The starting design was a nanobody (VHH) of 125 residues, modeled against a MoaD/ThiS family protein from a Nitrospinota bacterium. All structures here were computed, so every effect on binding should be read as a prediction rather than a measurement.

Target sequence: MRIILLPKGEEQEFSGRRRVAEVLKALDILPETVLVVKDNTLVTADEMVEADAVLRIIPVISGGHSGEMYQVS

Starting binder sequence: QVQLQESGGGLVQPGGSLRLSCAASGFTIDSYAIGWFRQAPGKEREFVAASIDLYDITNYADSVKGRFTISTDNAKNTVYLQMNSLNSGDTAVYYCAATLPSRIRNFGEGSFRYWGQGTQVTVSS

Structure prediction before any mutation:
Amino acid sequence: MRIILLPKGEEQEFSGRRRVAEVLKALDILPETVLVVKDNTLVTADEMVEADAVLRIIPVISGGHSGEMYQVS
Amino acid sequence: QVQLQESGGGLVQPGGSLRLSCAASGFTIDSYAIGWFRQAPGKEREFVAASIDLYDITNYADSVKGRFTISTDNAKNTVYLQMNSLNSGDTAVYYCAATLPSRIRNFGEGSFRYWGQGTQVTVSS
């Protein structure tokens, strides 16, 4: 599978079918710091991805609200 | 103050179409994760569709793929859910929801901070 690290677009390769969490661990990426996208669909850390998958990893930055929690009413 | 207001619900025949709207105020929709959820009587609220415009991300529940389309109009700060080929299983209250992308772990309702009041969609013969 191909891993594209945005915004730089650096590529990494992994062999075989893997769980997204395993890919992030191998790259030293905390799951809560990124969005993982397969095609144009968000995938979660618990999902399996196939050996021919292309994943884009997008860093997320909490603008002005970092570390702040909110309540769901 | 963040607000979400749904509209476009109603009574529709099987095979019919509806378009739901979610007007947002207090934030710009292009940088948020915007989702549609639904709750049928006696059931848990379930994910329908979501988008994150900034990253060109769209997700659909398997039960609505190919029939429903989420879209946005950033000039109107509004998200739409186009619902086609409706059937009785689509009868529910539909909710618009929003959250920051940094809060997303999955498209479970617990990831979403802001919620609209809901709009009723009824599919009956």
């Amino acid at each position: 599978m191909r891993i594209i690290l945005l915004p730089k677009g650096e590529e990494q390769e992994f062999s075989g079918r893997r769980r997204v969490a395993e890919v992030l661990k191998a790259l030293d990426i905390l799951p809560e710091t990124v969005l993982v996208v397969k095609d144009n669909t968000l995938v979660t850390a618990d999902e399996m991805v196939e050996a021919d998958a292309v994943l884009r990893i997008i860093p997320v930055i909490s603008g002005g609200h970092s570390g702040e929690m909110y309540q769901v009413s | 103050q963040v607000q979400l207001q749904e509209s476009g619900g109603g009574l529709v025949q099987p095979g019919g179409s509806l378009r739901l709207s979610c007007a947002a105020s207090g934030f710009t929709i292009d940088s948020y994760a915007i989702g549609w959820f639904r709750q049928a009587p006696g059931k848990e609220r379930e994910f329908v569709a979501a988008s994150i415009d900034l990253y060109d991300i769209t997700n659909y529940a398997d039960s609505v793929k190919g029939r429903f389309t989420i879209s946005t109009d950033n000039a109107k700060n509004t998200v739409y859910l186009q619902m086609n080929s409706l059937n009785s299983g689509d009868t529910a209250v539909y909710y618009c929801a929003a959250t920051l992308p940094s809060r997303i772990r999955n498209f479970g309702e617990g990831s979403f901070r802001y919620w609209g009041q809901g709009t009723q969609v009824t599919v009956s013969s």

Residues are numbered sequentially along each chain, not by an antibody scheme. The binder sat on the target through two loops. In CDR2, Tyr55 lay against target Leu35 and Ile58, and Ile57 against target Val37, all nonpolar strand residues. Binder Thr58 made a backbone-to-backbone hydrogen bond with target Asn40, while Asn59 rested on target Thr41 and Leu42 and hydrogen-bonded to the latter's backbone. In CDR3, Ser102, Arg105 and Phe107 met target Val60, Glu32 and Leu42, respectively. Every edit below was made to the binder, and each variant was compared with the baseline, the best design up to that point.

## Variant 1: three edits in CDR3

With Ser102→His, Asn106→Asp and Gly110→Ser, the binder was predicted to grip the target better. The larger His102 kept serine's contact with target Val60 and also reached target Ser62. Residue 106 still only grazed target Thr44, and residue 110 stayed off the interface. No single edit could be credited, and all three entered the baseline.

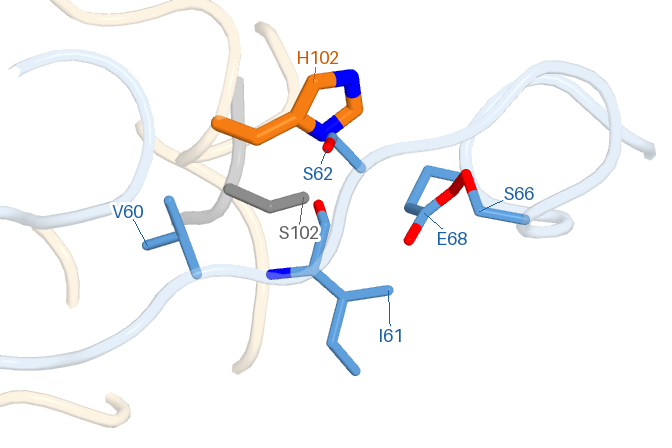
Ser102→His, with the old side chain in gray, the new one in orange and target residues, including Val60, Ile61 and Ser62, in blue. Here and below, any dashes link polar atoms that lie close in one sampled model; a bond that most other predictions lack is treated as absent in the text.

## Variant 2: positions 58, 104 and 113

For Thr58→Ile, Ile104→Val and Arg113→Asp, the prediction was sharply reduced binding. In the baseline, Thr58 bonded to the backbone of target Asn40, Ile104 leaned on target Leu35, and Arg113 had no lasting partner. The variant could not be placed reliably, so its contacts offered no explanation. It was dropped.

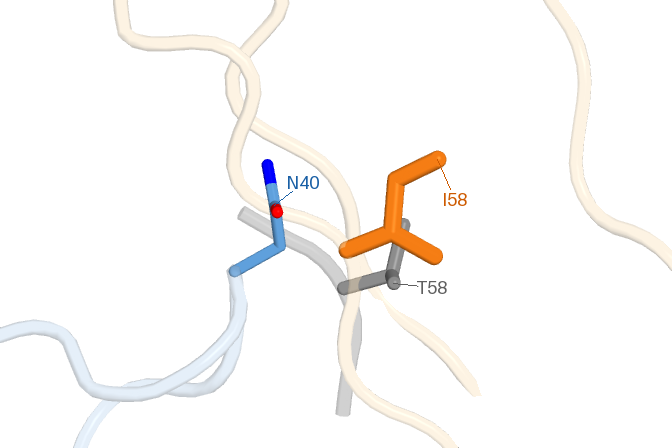
Thr58→Ile beside target Asn40.

## Variant 3: positions 32, 59 and 106

The Tyr32→Phe, Asn59→Leu and Asp106→Asn variant was expected to bind far worse, and the baseline stood. No dependable binding geometry emerged. Of the residues replaced, only Asn59 had been closely engaged. Leucine is similar in size, but its side chain cannot hydrogen-bond to the backbone of target Leu42, which made that edit a plausible cause.

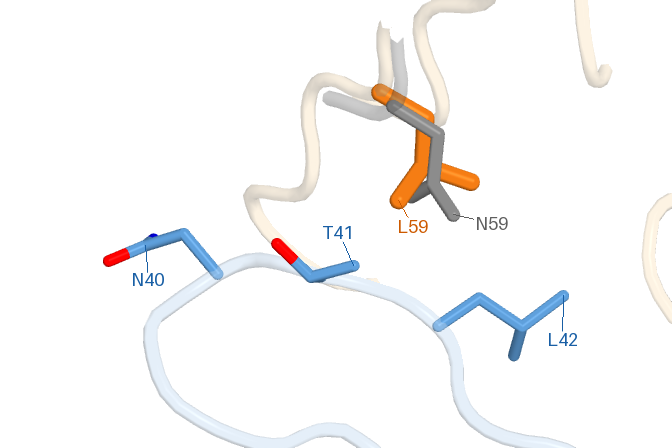
Asn59→Leu laid onto the baseline pose, with target Asn40, Thr41 and Leu42.

## Variant 4: position 102

The modeled complex bearing His102→Ser was about as tight as the baseline's. Serine gave up target Ser62 but held on to Val60. Histidine's extra reach therefore seemed to add little, suggesting that the first variant's gain owed more to its other edits. The baseline kept His102.

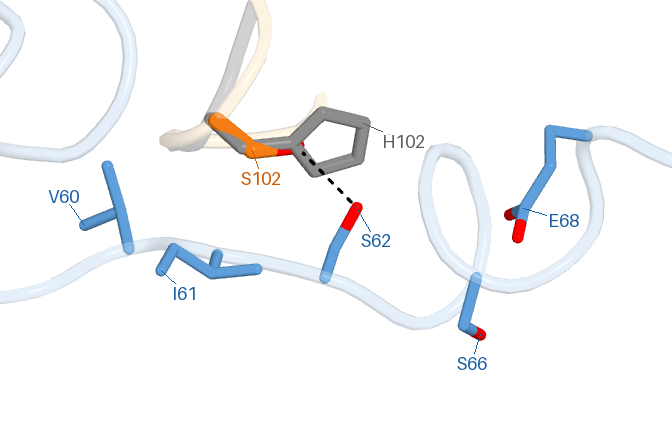
His102→Ser near target Val60, Ile61 and Ser62.

## Variant 5: CDR2 and position 106

Following Leu54→Lys, Asp56→Asn, Ile57→Val and Asp106→Gly, the binder was predicted to bind more strongly. Val57, though smaller than isoleucine, touched target Leu42 as well as Val37, perhaps fitting more neatly between these nonpolar side chains. Asp56 had hydrogen-bonded to target Asn40, whereas Asn56 merely brushed target Asn40 and Arg56. Residue 54 remained out of contact, and residue 106 still skimmed target Thr44. The set thus gained despite lost hydrogen bonding, and all four edits were carried forward.

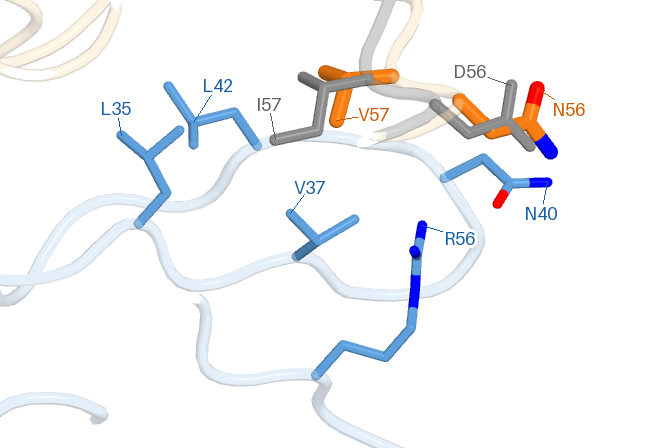
Ile57→Val and Asp56→Asn among target Leu35, Val37, Asn40, Leu42 and Arg56.

## Variant 6: lysine at position 32

The next edit was Tyr32→Lys, and the computed outcome was a decline in binding. Neither side chain at this CDR1 position touched the target consistently, yet the binder shifted, bringing its Ile104 against target Leu42. The effect was presumably indirect: a flexible, charged chain may support the binding loops less well than an aromatic ring. Tyr32 was retained.

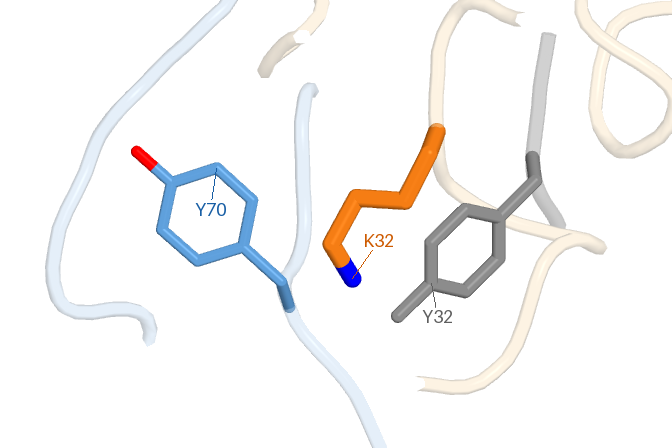
Tyr32→Lys with target Tyr70.

## Variant 7: position 31 and CDR3

With Ser31→Gly, Arg105→Thr, Gly106→Asn and Arg113→Ser, the predicted grip was far worse. Arg105 had lain against Glu32 in a target helix, pairing opposite charges, but the short, neutral threonine only grazed target Thr44. The binder moved, its Pro101 settled on target Leu35, and its Tyr55 lost a backbone hydrogen bond to target Arg56. A faint contact between residue 113 and target Val72 also disappeared. Losing the charge pair may have contributed, although it was not tested alone. None of the edits was kept.

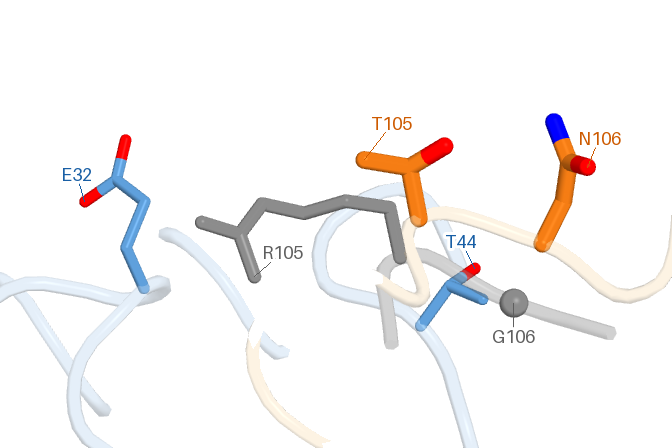
Arg105→Thr and Gly106→Asn with target Glu32 and Thr44.

## Variant 8: position 32 and CDR3

Tyr32→Pro, Ile104→Gln, Gly106→Arg and Arg113→Trp were examined together and predicted to reduce binding greatly. No trustworthy complex emerged, and the set was discarded. Glutamine put a polar amide where Ile104 had met target Leu35, and proline may have distorted CDR1. Bulky replacements at 106 and 113, previously on the fringe of the interface, could also have interfered.

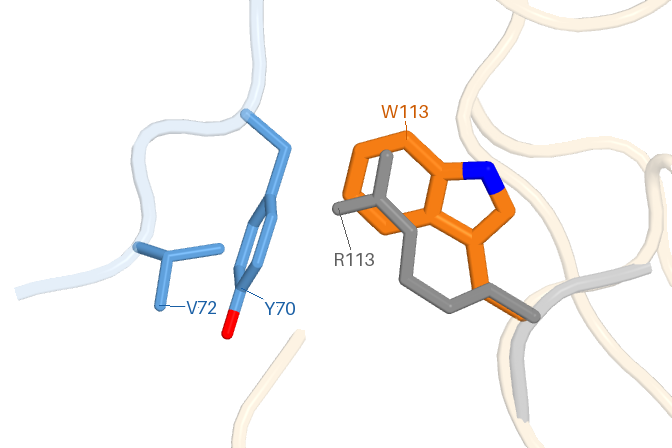
Arg113→Trp superimposed on the baseline pose, near target Tyr70 and Val72.

## Variant 9: asparagine at position 32

The Tyr32→Asn variant was computed to bind far worse and was set aside. Residue 32 again lacked a stable target contact, but the binder shifted and its His102 came away from target Val60. Together with the lysine result, this suggested that Tyr32 helped to position the residues that did touch the target.

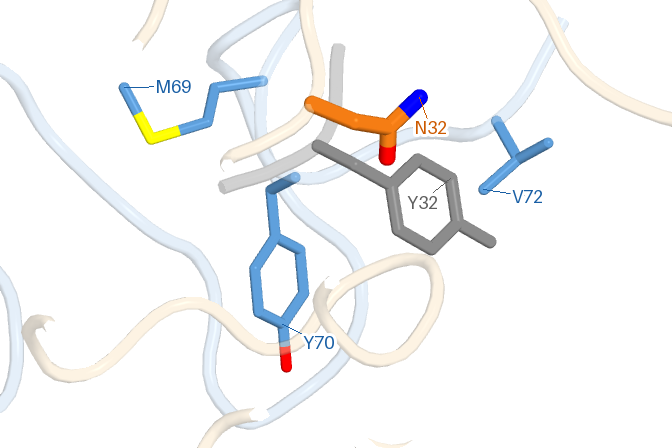
Tyr32→Asn with target Met69, Tyr70 and Val72.

## Variant 10: position 55 and CDR3

The complex bearing Tyr55→Asn, Pro101→Val, Arg105→Tyr and Tyr114→Phe was predicted to be far looser than the baseline's. Its geometry was uncertain, leaving only the old contacts as a guide. Asparagine probably could not cover target Leu35 and Ile58 as the Tyr55 ring had, and Tyr105 offered no positive charge to target Glu32. Pro101 had made only light contact, and Tyr114 none that lasted. The baseline was unchanged.

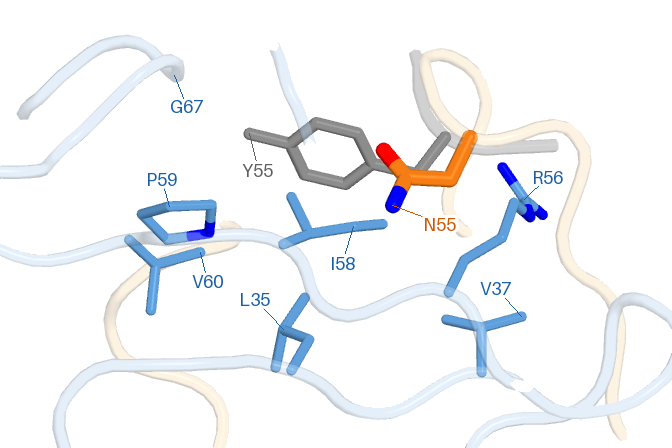
Tyr55→Asn laid onto the baseline pose, with target residues including Leu35, Arg56 and Ile58.

## Variant 11: position 56 and CDR3

Following Asn56→Leu, Leu100→Glu, His102→Tyr and Phe107→Tyr, modeled binding was much weaker. The binder shifted, and Tyr102 added target Ser62 and Gly63 to histidine's contacts with Val60 and Ile61. Residues 56 and 107 kept their partners, while residue 100 lost a glancing contact with target Glu68, possibly through repulsion between like charges. The contacts did not clearly explain so large a loss, and the edits were not adopted.

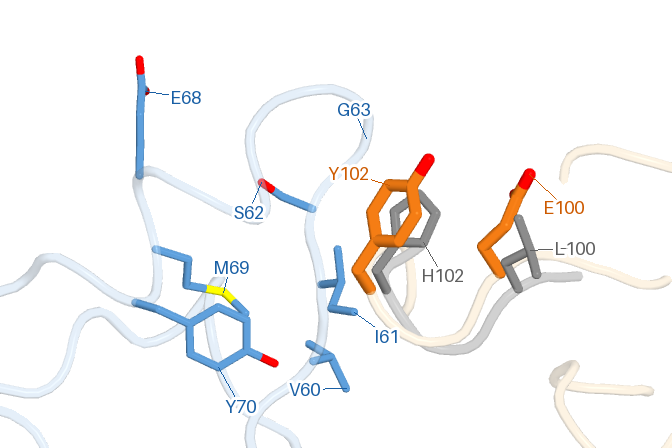
His102→Tyr and Leu100→Glu with target residues including Val60, Ile61, Ser62, Gly63 and Glu68.

## Variant 12: phenylalanine at position 32

Tyr32→Phe was made alone, and the predicted outcome was essentially no change. The binder shifted, with residue 32 still off the interface. Since phenylalanine served where lysine and asparagine had not, the ring appeared to matter more than the hydroxyl. This also made the edit a less likely cause of the loss in variant 3. The baseline kept tyrosine.

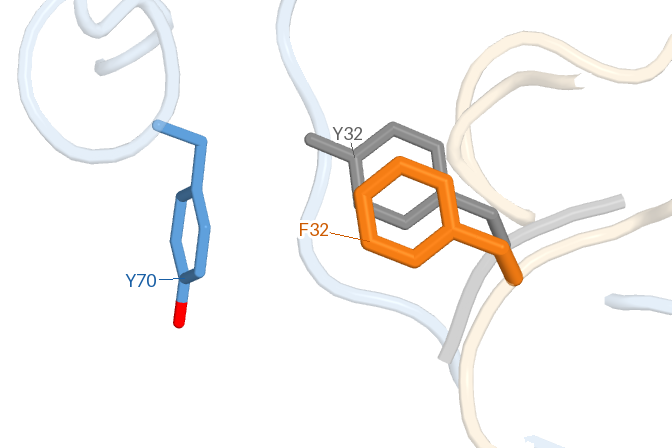
Tyr32→Phe with target Tyr70.

## Variant 13: position 108

With Gly108→Arg, the binder was expected to grip the target better. Neither residue made a persistent target contact, so direct interactions did not explain the gain. The binder did change its seating, and replacing a flexible glycine may have altered the preferred shape of CDR3. Arg108 joined the baseline.

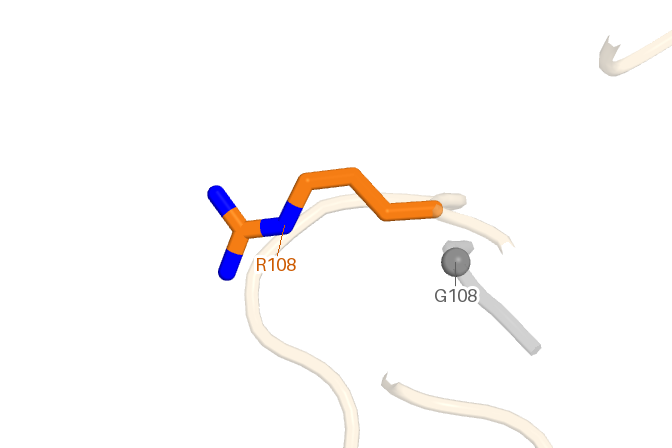
Gly108→Arg, with no target residue near enough to be drawn.

## Variant 14: positions 31, 55 and 59

For Ser31→Asn, Tyr55→Phe and Asn59→Met, the prediction was a large reduction in binding. The variant found no convincing placement and was dropped. Ser31 had been out of contact, and phenylalanine preserved the ring that had covered target Leu35 and Ile58. Methionine, however, lacked asparagine's amide for bonding to the backbone of target Leu42, so suspicion again fell on position 59.

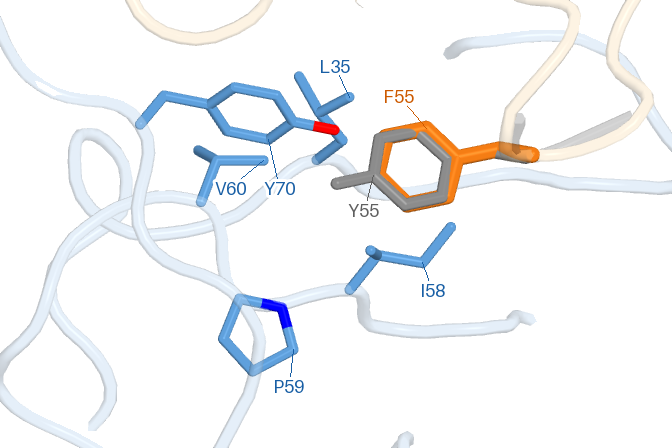
Tyr55→Phe overlaid on the baseline pose, near target Leu35, Ile58, Pro59 and Val60.

## Variant 15: CDR1 and position 102

The Ile29→Val, Asp30→Ser, Ile34→Met and His102→Ser variant was predicted to bind better. The three CDR1 positions had no lasting target contact before or after, and Ser102 kept target Val60 while releasing Ile61. Because His102→Ser alone had been neutral in an earlier baseline, an indirect contribution from CDR1 seemed plausible. All four edits were carried forward.

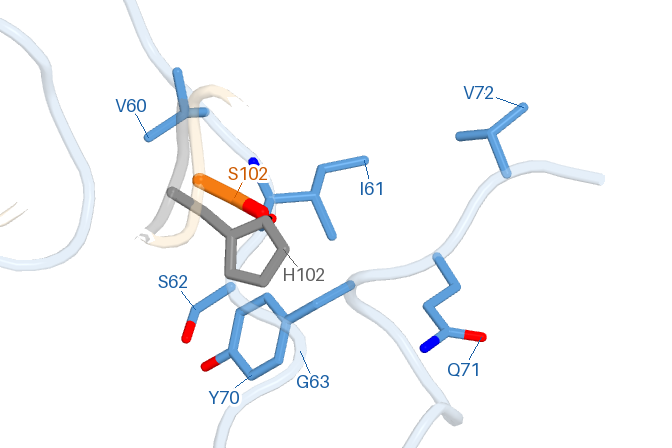
His102→Ser with target residues including Val60, Ile61, Ser62 and Gly63.

## Variant 16: edits in CDR2 and CDR3

The computed complex bearing Asn56→Gln, Val57→Glu, Ser102→Pro and Arg105→Ser was far looser than the baseline's. Its arrangement was unresolved, but several causes were conceivable. Glu57 put a charge where valine had met nonpolar target Val37 and Leu42, proline constrained the loop beside target Val60, and Ser105 removed the charge facing target Glu32. The baseline stood.

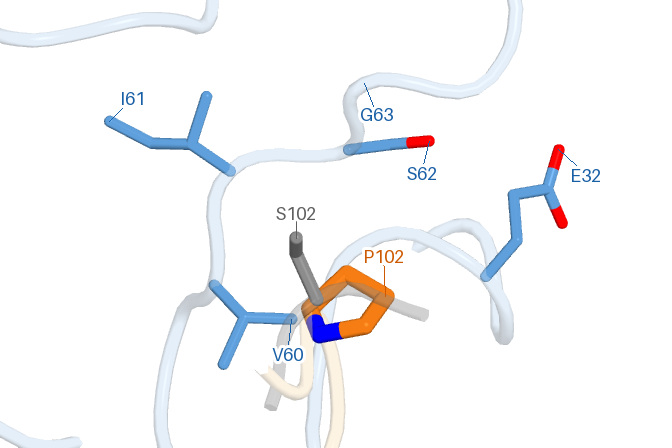
Ser102→Pro laid onto the baseline pose, near target Glu32, Val60, Ile61 and Ser62.

## Variant 17: position 104

Following Ile104→Val, the binder was predicted to bind about as strongly as before. Valine, one carbon smaller, still rested against target Leu35, so either branched nonpolar residue seemed adequate. The loss in variant 2 therefore more likely involved its other edits, although the background had since changed. Ile104 stayed.

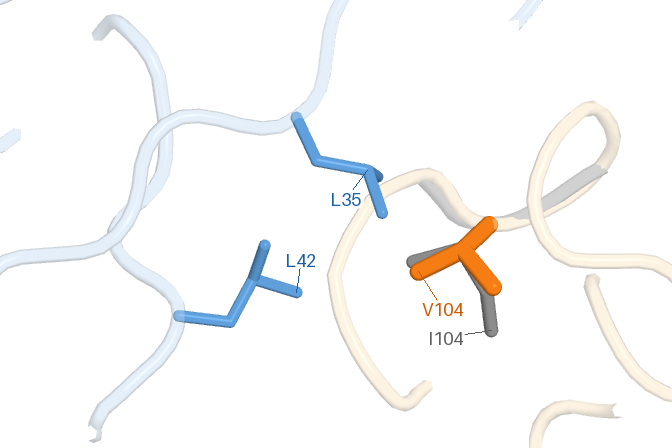
Ile104→Val beside target Leu35 and Leu42.

## Variant 18: CDR2 and position 103

The binder received Asn56→Ser, Thr58→Ser, Asn59→Ile and Arg103→Ser, and the predicted outcome was a steep decline. No reliable complex was obtained, and the edits were discarded. Asn56 had been lightly engaged and Arg103 unengaged, whereas Thr58 and Asn59 had hydrogen-bonded to the target loop spanning Asn40 to Leu42. Once more a nonpolar residue at 59 accompanied a large loss, though never as a lone edit.

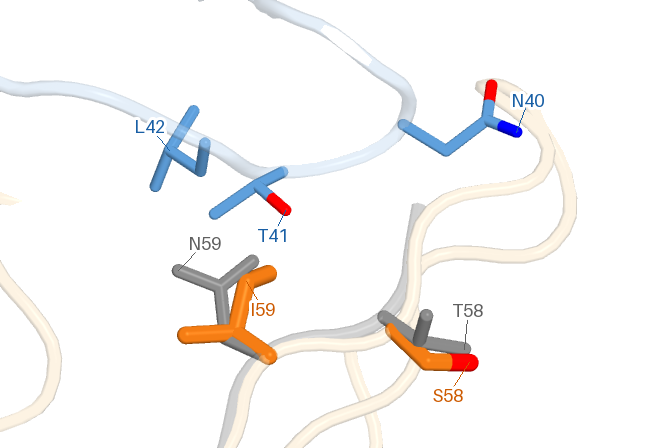
Asn59→Ile and Thr58→Ser superimposed on the baseline pose, with target Asn40, Thr41 and Leu42.

## Variant 19: four edits in CDR2

With Ile52→Glu, Tyr55→Asn, Asn56→Leu and Val57→Leu, the binder's expected grip was far worse. It could not be positioned with confidence. The edits placed a charge where Ile52 had skimmed target Leu35, removed the ring covering target Leu35 and Ile58, and enlarged the side chain facing target Val37 and Leu42. Any of these might have disturbed the fit, and none of the four edits was kept.

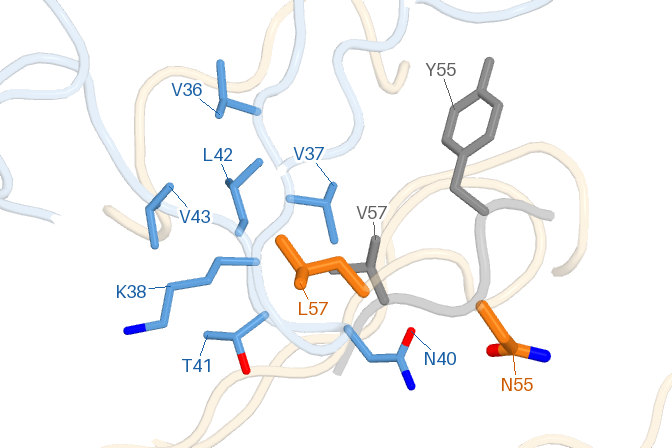
Val57→Leu and Tyr55→Asn laid onto the baseline pose, with target residues including Val37, Asn40 and Leu42.

## The resulting design

The best design overall was variant 15, which also carried the surviving edits of variants 1, 5 and 13 and was predicted to bind far better than the start. It differed by Ile29→Val, Asp30→Ser, Ile34→Met, Leu54→Lys, Asp56→Asn, Ile57→Val, Asn106→Gly, Gly108→Arg and Gly110→Ser. Confidence in its modeled interface was moderate.

Final binder sequence: QVQLQESGGGLVQPGGSLRLSCAASGFTVSSYAMGWFRQAPGKEREFVAASIDKYNVTNYADSVKGRFTISTDNAKNTVYLQMNSLNSGDTAVYYCAATLPSRIRGFRESSFRYWGQGTQVTVSS

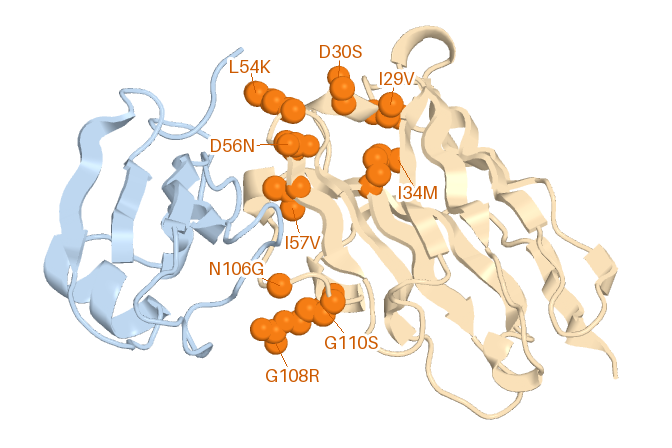
The whole final complex, with the target in pale blue, the binder in pale orange and side chains that differ from the start as orange spheres.

## What the target asks of a binder

The predictions favored nonpolar cover for the target's hydrophobic surface: an aromatic ring at binder position 55 over target Leu35 and Ile58, valine at 57 against target Val37 and Leu42, isoleucine or valine at 104 on target Leu35, and phenylalanine at 107 on target Leu42. Polar partners completed the interface, with Thr58 and Asn59 bonding to the target's backbone at Asn40 and Leu42, and Arg105 facing target Glu32. At 102, a small serine against target Val60 sufficed. Away from the interface, single edits favored an aromatic residue at 32 and arginine over glycine at 108.

The clearest choices to avoid were lysine and asparagine at 32. The predictions also disfavored variants that made position 59 nonpolar, removed the ring at 55 or the positive charge at 105, or put a charged or polar side chain at 57 or 104. Those edits always came with others, so their individual costs remain inferences.